# Shaping a minibinder for a CBM2 surface

How can a helical binder grip a surface built largely of strands, where tryptophan rings lie among small polar groups and charged side chains? Burying the rings is generally favorable, but polar groups stripped of water need new partners. Here the target is a CBM2 domain-containing protein from Actinomycetes, and the binder has 92 residues. All structures and binding outcomes are computed, not measured in an assay.

Target: MTYRLSDWGSSFNADVTIKNGGATAINGWTLVFSFPGDQTINSVWNAKATQSGKRVTAVNESWTGTIPAGGSVNFGLNGRSTTGTNGVPAQFTLNGAVCAKG

Starting binder: SDEKLIDDFLDQLLKAIKSKKKKDAKKAEKLLNKLEKRVAKDPKKKRRYGGFFNMVRSLLQKGDFDKLEERFGSPEGYELQRAMLRHILFNQ

A model of the two together, with the target as the first chain:
Amino acid sequence: MTYRLSDWGSSFNADVTIKNGGATAINGWTLVFSFPGDQTINSVWNAKATQSGKRVTAVNESWTGTIPAGGSVNFGLNGRSTTGTNGVPAQFTLNGAVCAKG
Amino acid sequence: SDEKLIDDFLDQLLKAIKSKKKKDAKKAEKLLNKLEKRVAKDPKKKRRYGGFFNMVRSLLQKGDFDKLEERFGSPEGYELQRAMLRHILFNQ
């Protein structure tokens, strides 16, 4: 999976891509990660998300819930952070399994 | 200009949030659609941000002014969205 950060000071966008490298489709997904700093989410699209401290739990919308074998889906978020302190989360879990980076 | 269209959209969005009238929300949706067309000229931006435009359009069409106000209605929310839309239109 990939997390593409676009940071322009006190606010940022992230484009998150979930790739299914397995042999079977994923039907319904939950992605969990922790922000490395003080990031807060303002808007999310193509997923629903809740944030508790640094921890984010993102779940699919009805139209992004199926990831075919070898396929991918993406979702995005817009948020705030202290200028100069943003970064990419160190680890993601998808349906409880640690994701490969990249 | 793209900057004027951003400001026109955000001003109309705030007007719709304040008035809570579907007529105002439809005007905001028309401006949102114009913004989306400009963004969609870049296929990468269309993929990255199409969901954002769909989310905002859905709130406007439903007349969900409480969620619109929660996300966009404060002075801080306005500036955040202006900065985001400027970034989307003027950067890769």
């Amino acid at each position: 999976m990939t997390y593409r950060l676009s940071d322009w000071g006190s606010s940022f966008n992230a484009d998150v891509t979930i790739k299914n490298g397995g042999a079977t489709a994923i039907n319904g997904w939950t992605l969990v990660f922790s922000f490395p700093g003080d990031q807060t989410i303002n808007s999310v699209w193509n997923a629903k998300a809740t944030q508790s401290g640094k921890r984010v739990t993102a779940v699919n919308e009805s139209w992004t819930g199926t990831i075919p074998a070898g396929g991918s889906v993406n979702f995005g978020l817009n948020g705030r952070s202290t200028t100069g302190t943003n970064g990419v989360p160190a680890q993601f879990t998808l349906n409880g399994a640690v994701c490969a980076k990249g | 200009s793209d900057e004027k269209l951003i400001d026109d959209f955000l001003d109309q969005l705030l007007k719709a949030i304040k008035s809570k009238k579907k007529k105002d929300a439809k005007k905001a949706e028309k401006l949102l659609n114009k913004l989306e067309k400009r963004v969609a000229k870049d296929p990468k931006k269309k993929r990255r941000y199409g969901g954002f435009f769909n989310m905002v359009r859905s709130l406007l069409q439903k007349g969900d002014f409480d969620k619109l106000e929660e996300r966009f209605g404060s002075p801080e929310g306005y500036e955040l969205q202006r900065a985001m839309l400027r970034h989307i239109l003027f950067n890769q």

Each mutant is built from and compared with the current lead, initially the starting binder. Residues belong to the binder unless marked as the target's.

## 1. R71K+Q81N

How is R71K+Q81N expected to compare with the current lead?

Prediction: Binding is likely much improved. On helix 4, R71 only grazes the target, whereas K71 makes a backbone hydrogen bond with target N42. On helix 5, the shorter N81 keeps the hydrogen bond to target N78, and L80 gains packing against target G79, although Y49, E76 and M84 lose contacts. The helices may seat better, but neither mutation can be credited alone. Both carry forward.

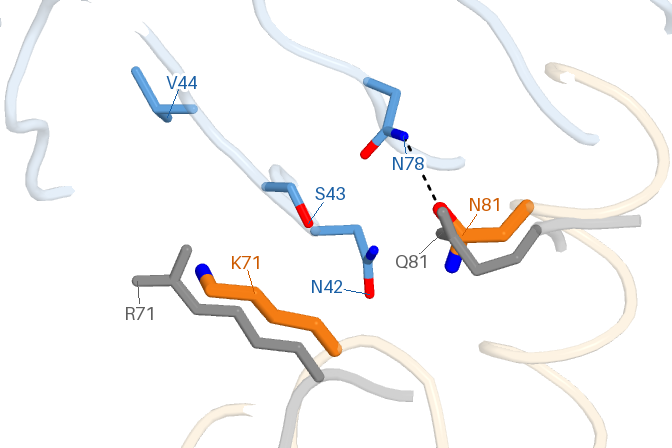
R71K+Q81N near target N42, S43, V44 and N78, with old side chains gray, new ones orange and target residues blue. These views use one predicted model apiece and draw its polar contacts as dashes; the text counts only contacts that most of the models share.

## 2. R47M+F52I+K71H+M84T

Is binding tighter, looser or the same with R47M+F52I+K71H+M84T?

Prediction: Far looser, with no reliable bound arrangement. In the current lead, F52 rests on target W45, and M84 lies against target W8, W45 and N78. Smaller, branched replacements may cover those rings poorly.

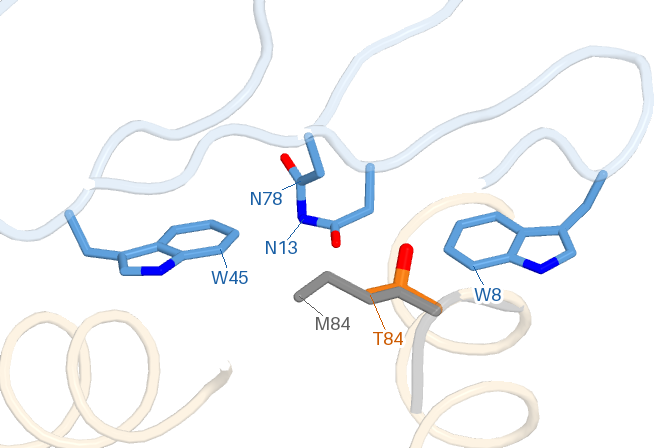
M84T overlaid on the earlier pose, with target W8, N13, W45 and N78.

## 3. E76N+L80Y

How does E76N+L80Y affect the favorability of binding?

Prediction: It drops sharply, and the binder cannot be placed with confidence. E76 leans on target R80, while L80 nestles among target S11, N42, N78, G79 and R80. Tyrosine may be too bulky for that niche.

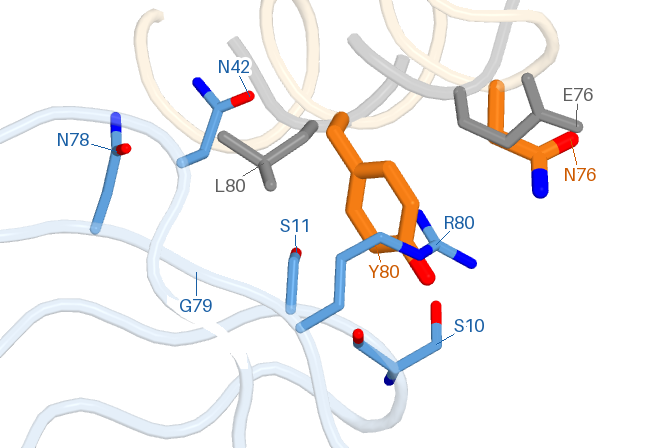
E76N+L80Y overlaid on the earlier pose, with target S11, N42, N78 and R80.

## 4. K71Q+L80H

Is there any binding benefit from K71Q+L80H?

Prediction: None; it is a liability. Q71 bonds to the backbone of target N42. H80 hydrogen-bonds to target S11, N78 and R80 but leaves target G79, and N81 loses its bond to target N78. The new polar contacts may not repay the cost of shedding water.

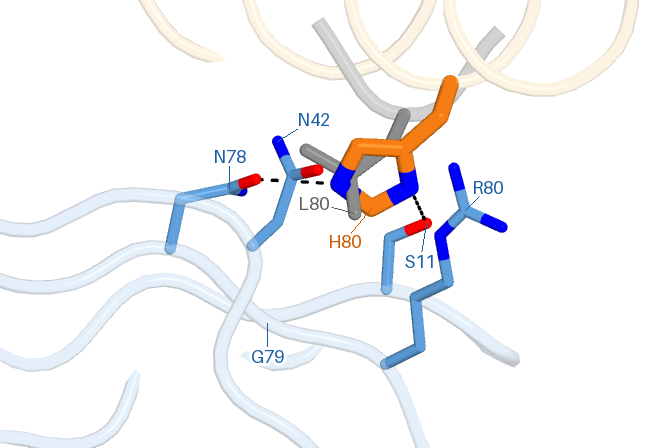
L80H among target S11, N42, N78, G79 and R80.

## 5. R48Q+K71Q+E76G+A83Y

Does R48Q+K71Q+E76G+A83Y make this a weaker binder?

Prediction: Yes, much weaker, with no dependable pose. The mutant replaces R48, which lies against target R4 and D15, and enlarges A83, which skims target S11. Lost attraction to target D15, crowding by tyrosine or a helix loosened by glycine could each contribute.

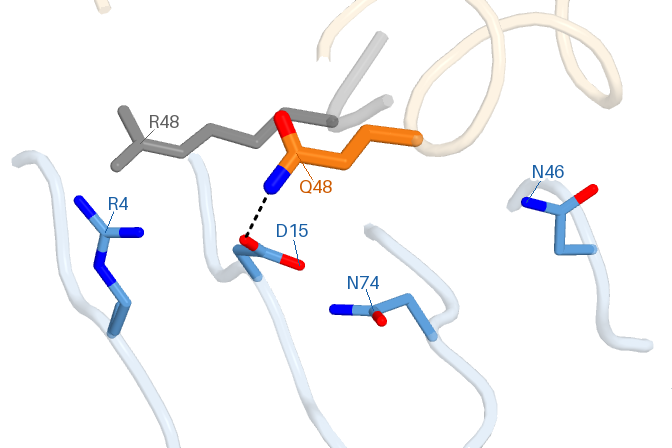
R48Q with target R4, D15, N46 and N74.

## 6. R47K+E70K+L80N+N81H

Is the binder improved by R47K+E70K+L80N+N81H?

Prediction: It appears not; binding worsens greatly. N80 hydrogen-bonds to target S11 and the backbone of target G79 but packs less widely than leucine. H81 trades target N78 for target N42 and S43, K71 loses its backbone bond, and neither new lysine engages steadily. Added hydrogen bonds again seem a poor substitute for fit.

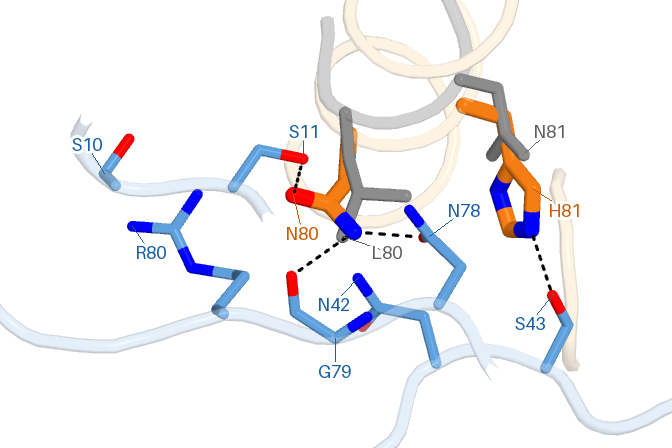
L80N+N81H with target S11, N42, S43, N78 and G79.

## 7. F52W+L80S

What binding outcome is expected for F52W+L80S?

Prediction: Likely severe impairment. W52 still meets target W45. S80 exchanges leucine's packing for hydrogen bonds to target N42 and N78, while K71 and N81 lose theirs to those residues. Serine probably leaves the niche underfilled.

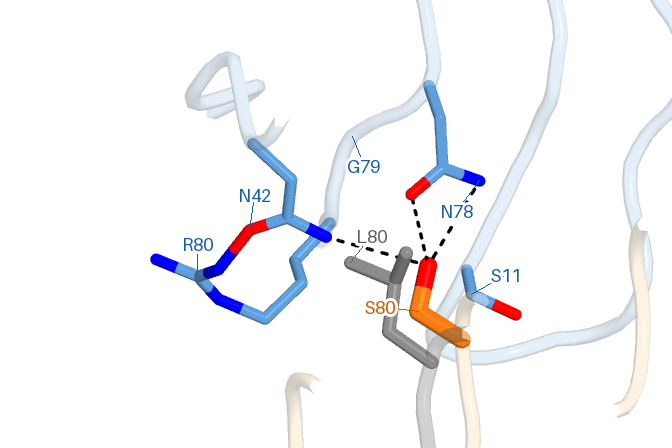
L80S among target S11, N42, N78, G79 and R80.

## 8. R48V+Y49F+F52A+H87S

Does R48V+Y49F+F52A+H87S leave binding tighter, looser or the same?

Prediction: Much looser, and no convincing complex emerges. In the current lead, Y49 hydrogen-bonds to target N13, F52 covers target W45, and H87 both touches and hydrogen-bonds to target W8. Removing a hydroxyl, two rings and the reach of R48 plausibly strips away several supports together.

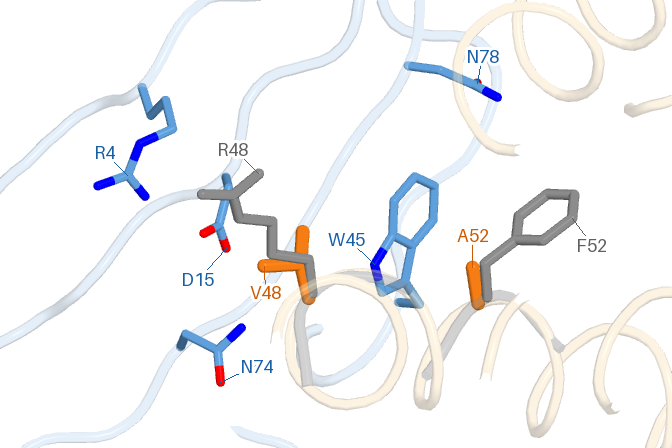
R48V+F52A overlaid on the earlier pose, with target R4, D15 and W45.

## 9. N54K+L59E+G77L+M84F

What does N54K+L59E+G77L+M84F do to the favorability of binding?

Prediction: It goes up. On helix 3, K54 newly reaches target W63, while position 59 still has no steady contact. On helix 5, L77 brushes target N42, and F84 keeps target W8 and W45 while adding target N13. Positions 80, 81 and 84 all loosen their hold on target N78. Aromatic packing by phenylalanine and lysine's affinity for an indole ring may compensate, though neither is tested alone. All four mutations carry forward.

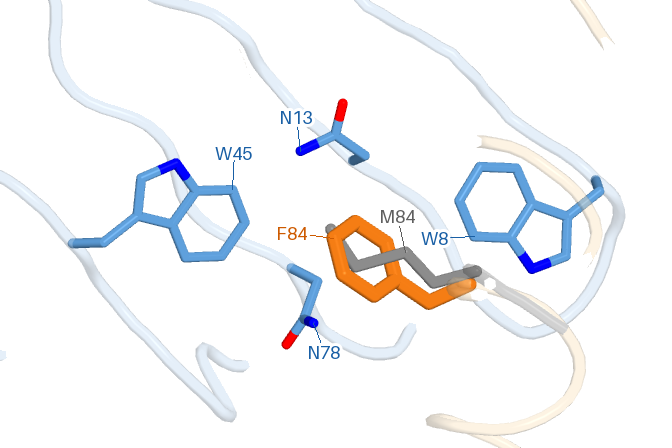
M84F with target W8, N13, W45 and N78.

## 10. Y49K+E76H+L80F+N81M

Does Y49K+E76H+L80F+N81M bring any binding benefit?

Prediction: None; it is a major liability, leaving the pose uncertain. It removes the tyrosine that bonds to target N13 and puts a rigid ring in place of L80. Hydrophobicity alone may not suffice at position 80, although the other mutations cloud that reading.

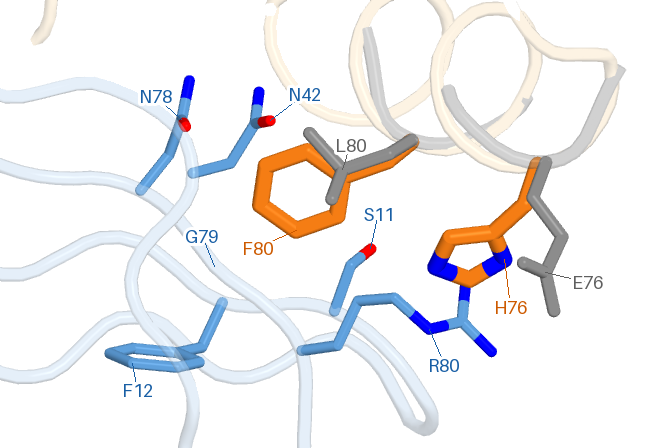
E76H+L80F overlaid on the earlier pose, with target S11, N42, G79 and R80.

## 11. A83K+H87M

Is the binder weakened by A83K+H87M?

Prediction: Yes, greatly. Both positions still touch target W8, but M87 lacks histidine's contact with target S6, and R47 loses its backbone bond with target N74. Y49 gains contact with target W45. These modest changes do not fully explain so large a decline.

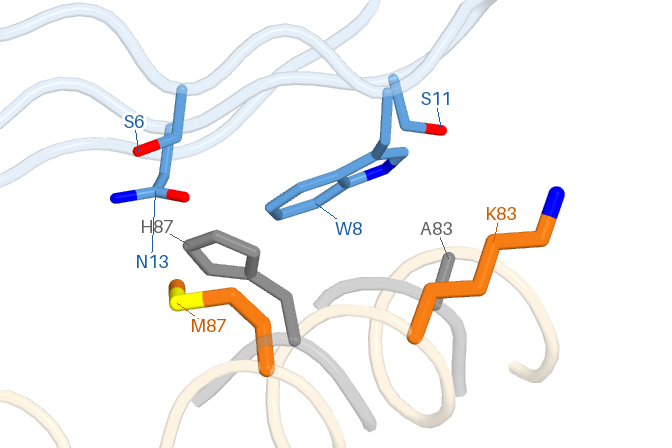
A83K+H87M with target S6, W8, S11 and N13.

## 12. G51V+A83M+F84S+H87W

Does G51V+A83M+F84S+H87W improve the binder?

Prediction: It appears not; binding is far worse, without a trustworthy pose. A83, F84 and H87 all sit against target W8 in the current lead. Shrinking the middle residue while enlarging its neighbors probably spoils that fit, and valine adds bulk near target W45 and N46.

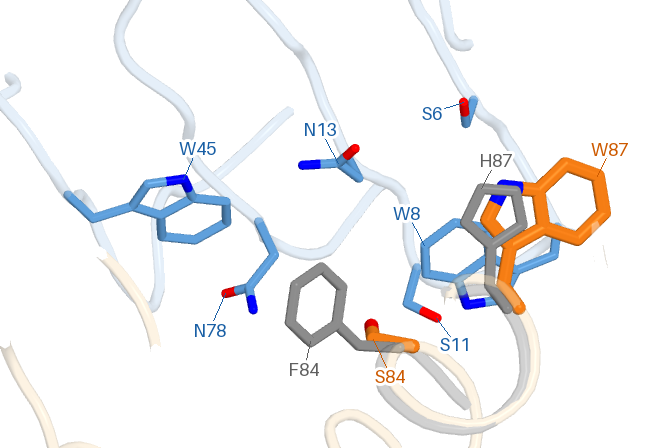
F84S+H87W overlaid on the earlier pose, with target S6, W8, N13 and W45.

## 13. G51M+K54F

How should G51M+K54F bind relative to the current lead?

Prediction: Likely far more weakly, with its placement unresolved. G51 passes close to target W45 and N46, so methionine may have no room. Phenylalanine also removes the positive charge beside target W63.

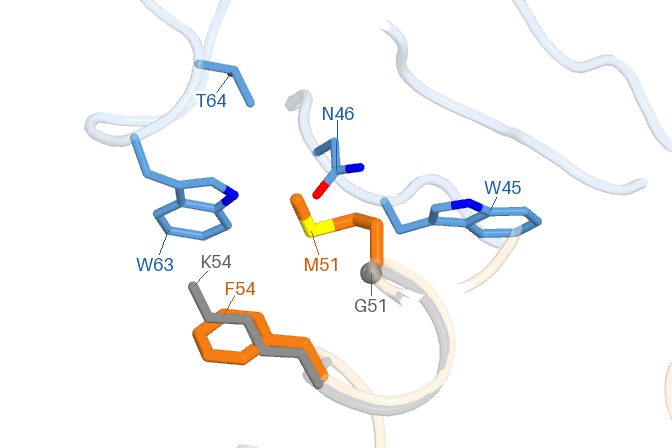
G51M+K54F overlaid on the earlier pose, with target W45, N46, W63 and T64.

## 14. R47Y+F52I+L80D+H87Y

What is the verdict on R47Y+F52I+L80D+H87Y: tighter, looser or the same?

Prediction: Far looser, with no clear docking geometry. Aspartate puts a charge in leucine's niche, where burial is probably costly even beside target R80. The residues meeting target N74, W45 and W8 also change, so the cause cannot be isolated.

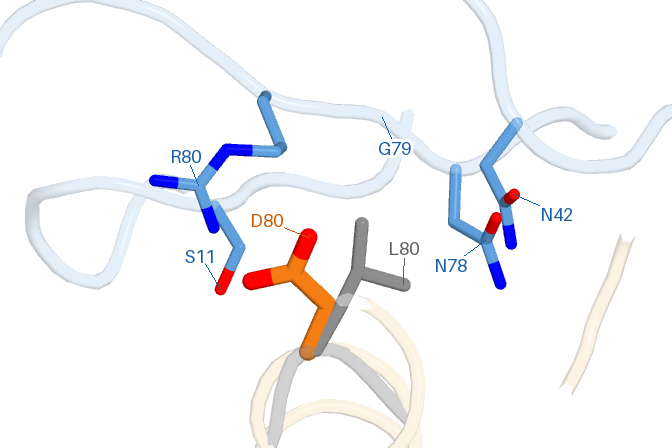
L80D overlaid on the earlier pose, with target S11, N42, N78, G79 and R80.

## 15. R47H+K54Y+K71Q+Q92L

How does the favorability of binding respond to R47H+K54Y+K71Q+Q92L?

Prediction: It goes down. H47 touches target N74 without the former backbone bond, and Q71 likewise loses the bond with target N42. Y54 still meets target W63, and loop position 92 remains unengaged. The missing hydrogen bonds are a plausible cause.

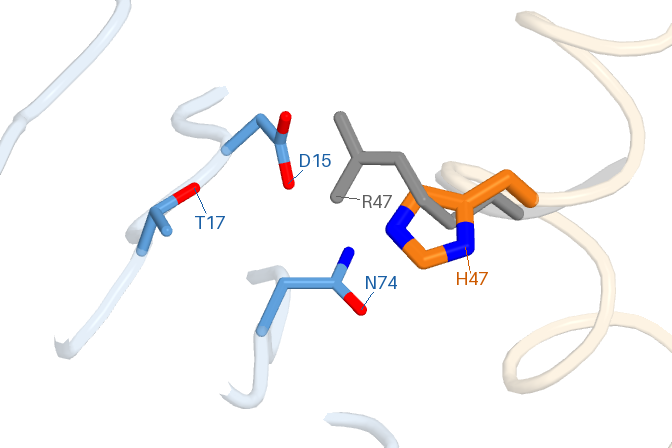
R47H with target D15, T17 and N74.

## 16. K71T+E76D

Is any binding gained from K71T+E76D?

Prediction: No, the pair is a liability. T71 bonds to target S43 instead of target N42. Where E76 only skims target R80, D76 forms a salt bridge with it and hydrogen-bonds to target S10 and S11. But the binder shifts: helix 3 gains backbone bonds with target N46 while losing those with target N74 and W45, along with packing against target D15. The rearrangement seems to cost more than it returns.

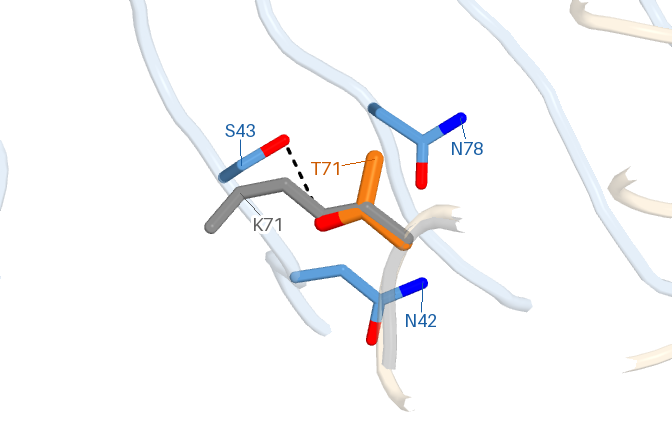
K71T with target N42, S43 and N78, the old binder overlaid on the new pose.

## What does this target want from a binder?

The best design is mutant 9, carrying N54K+L59E+R71K+G77L+Q81N+M84F. It is predicted to bind far better than the start, with a confidently modelled interface.

Final binder: SDEKLIDDFLDQLLKAIKSKKKKDAKKAEKLLNKLEKRVAKDPKKKRRYGGFFKMVRSELQKGDFDKLEEKFGSPELYELNRAFLRHILFNQ

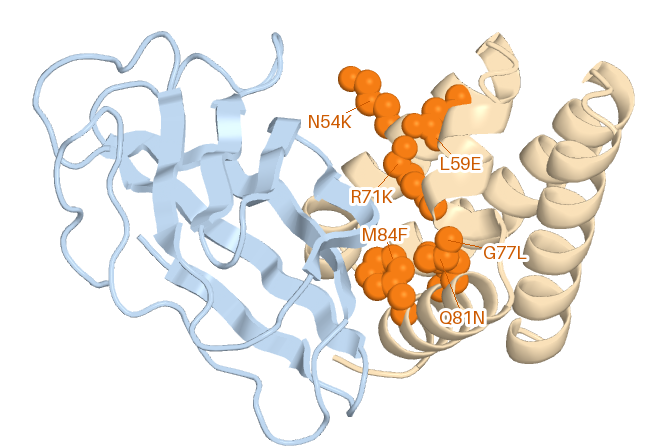
The whole final complex, with the target pale blue, the binder pale orange and side chains that differ from the start as orange spheres.

The predictions favor well-fitted cover for the target's tryptophans. On helix 5, aromatic F84 spans target W8 and W45, while small A83 and the H87 ring adjoin target W8. On helix 3, aromatic F52 meets target W45, and long, cationic K54 meets target W63. They also favor medium-sized, aliphatic leucine at position 80 despite its polar surroundings: every mutant replacing it fares worse.

Around this core, the favored polar links are R47 with target N74, Y49 with target N13, K71 with target N42, and a salt bridge from R48 to target D15.

The predictions argue against bulk at positions 51 and 83, small polar residues at 84, and hydrogen bonds gained at the expense of packing or pose. Because every mutant combines mutations, these preferences for individual positions remain inferences.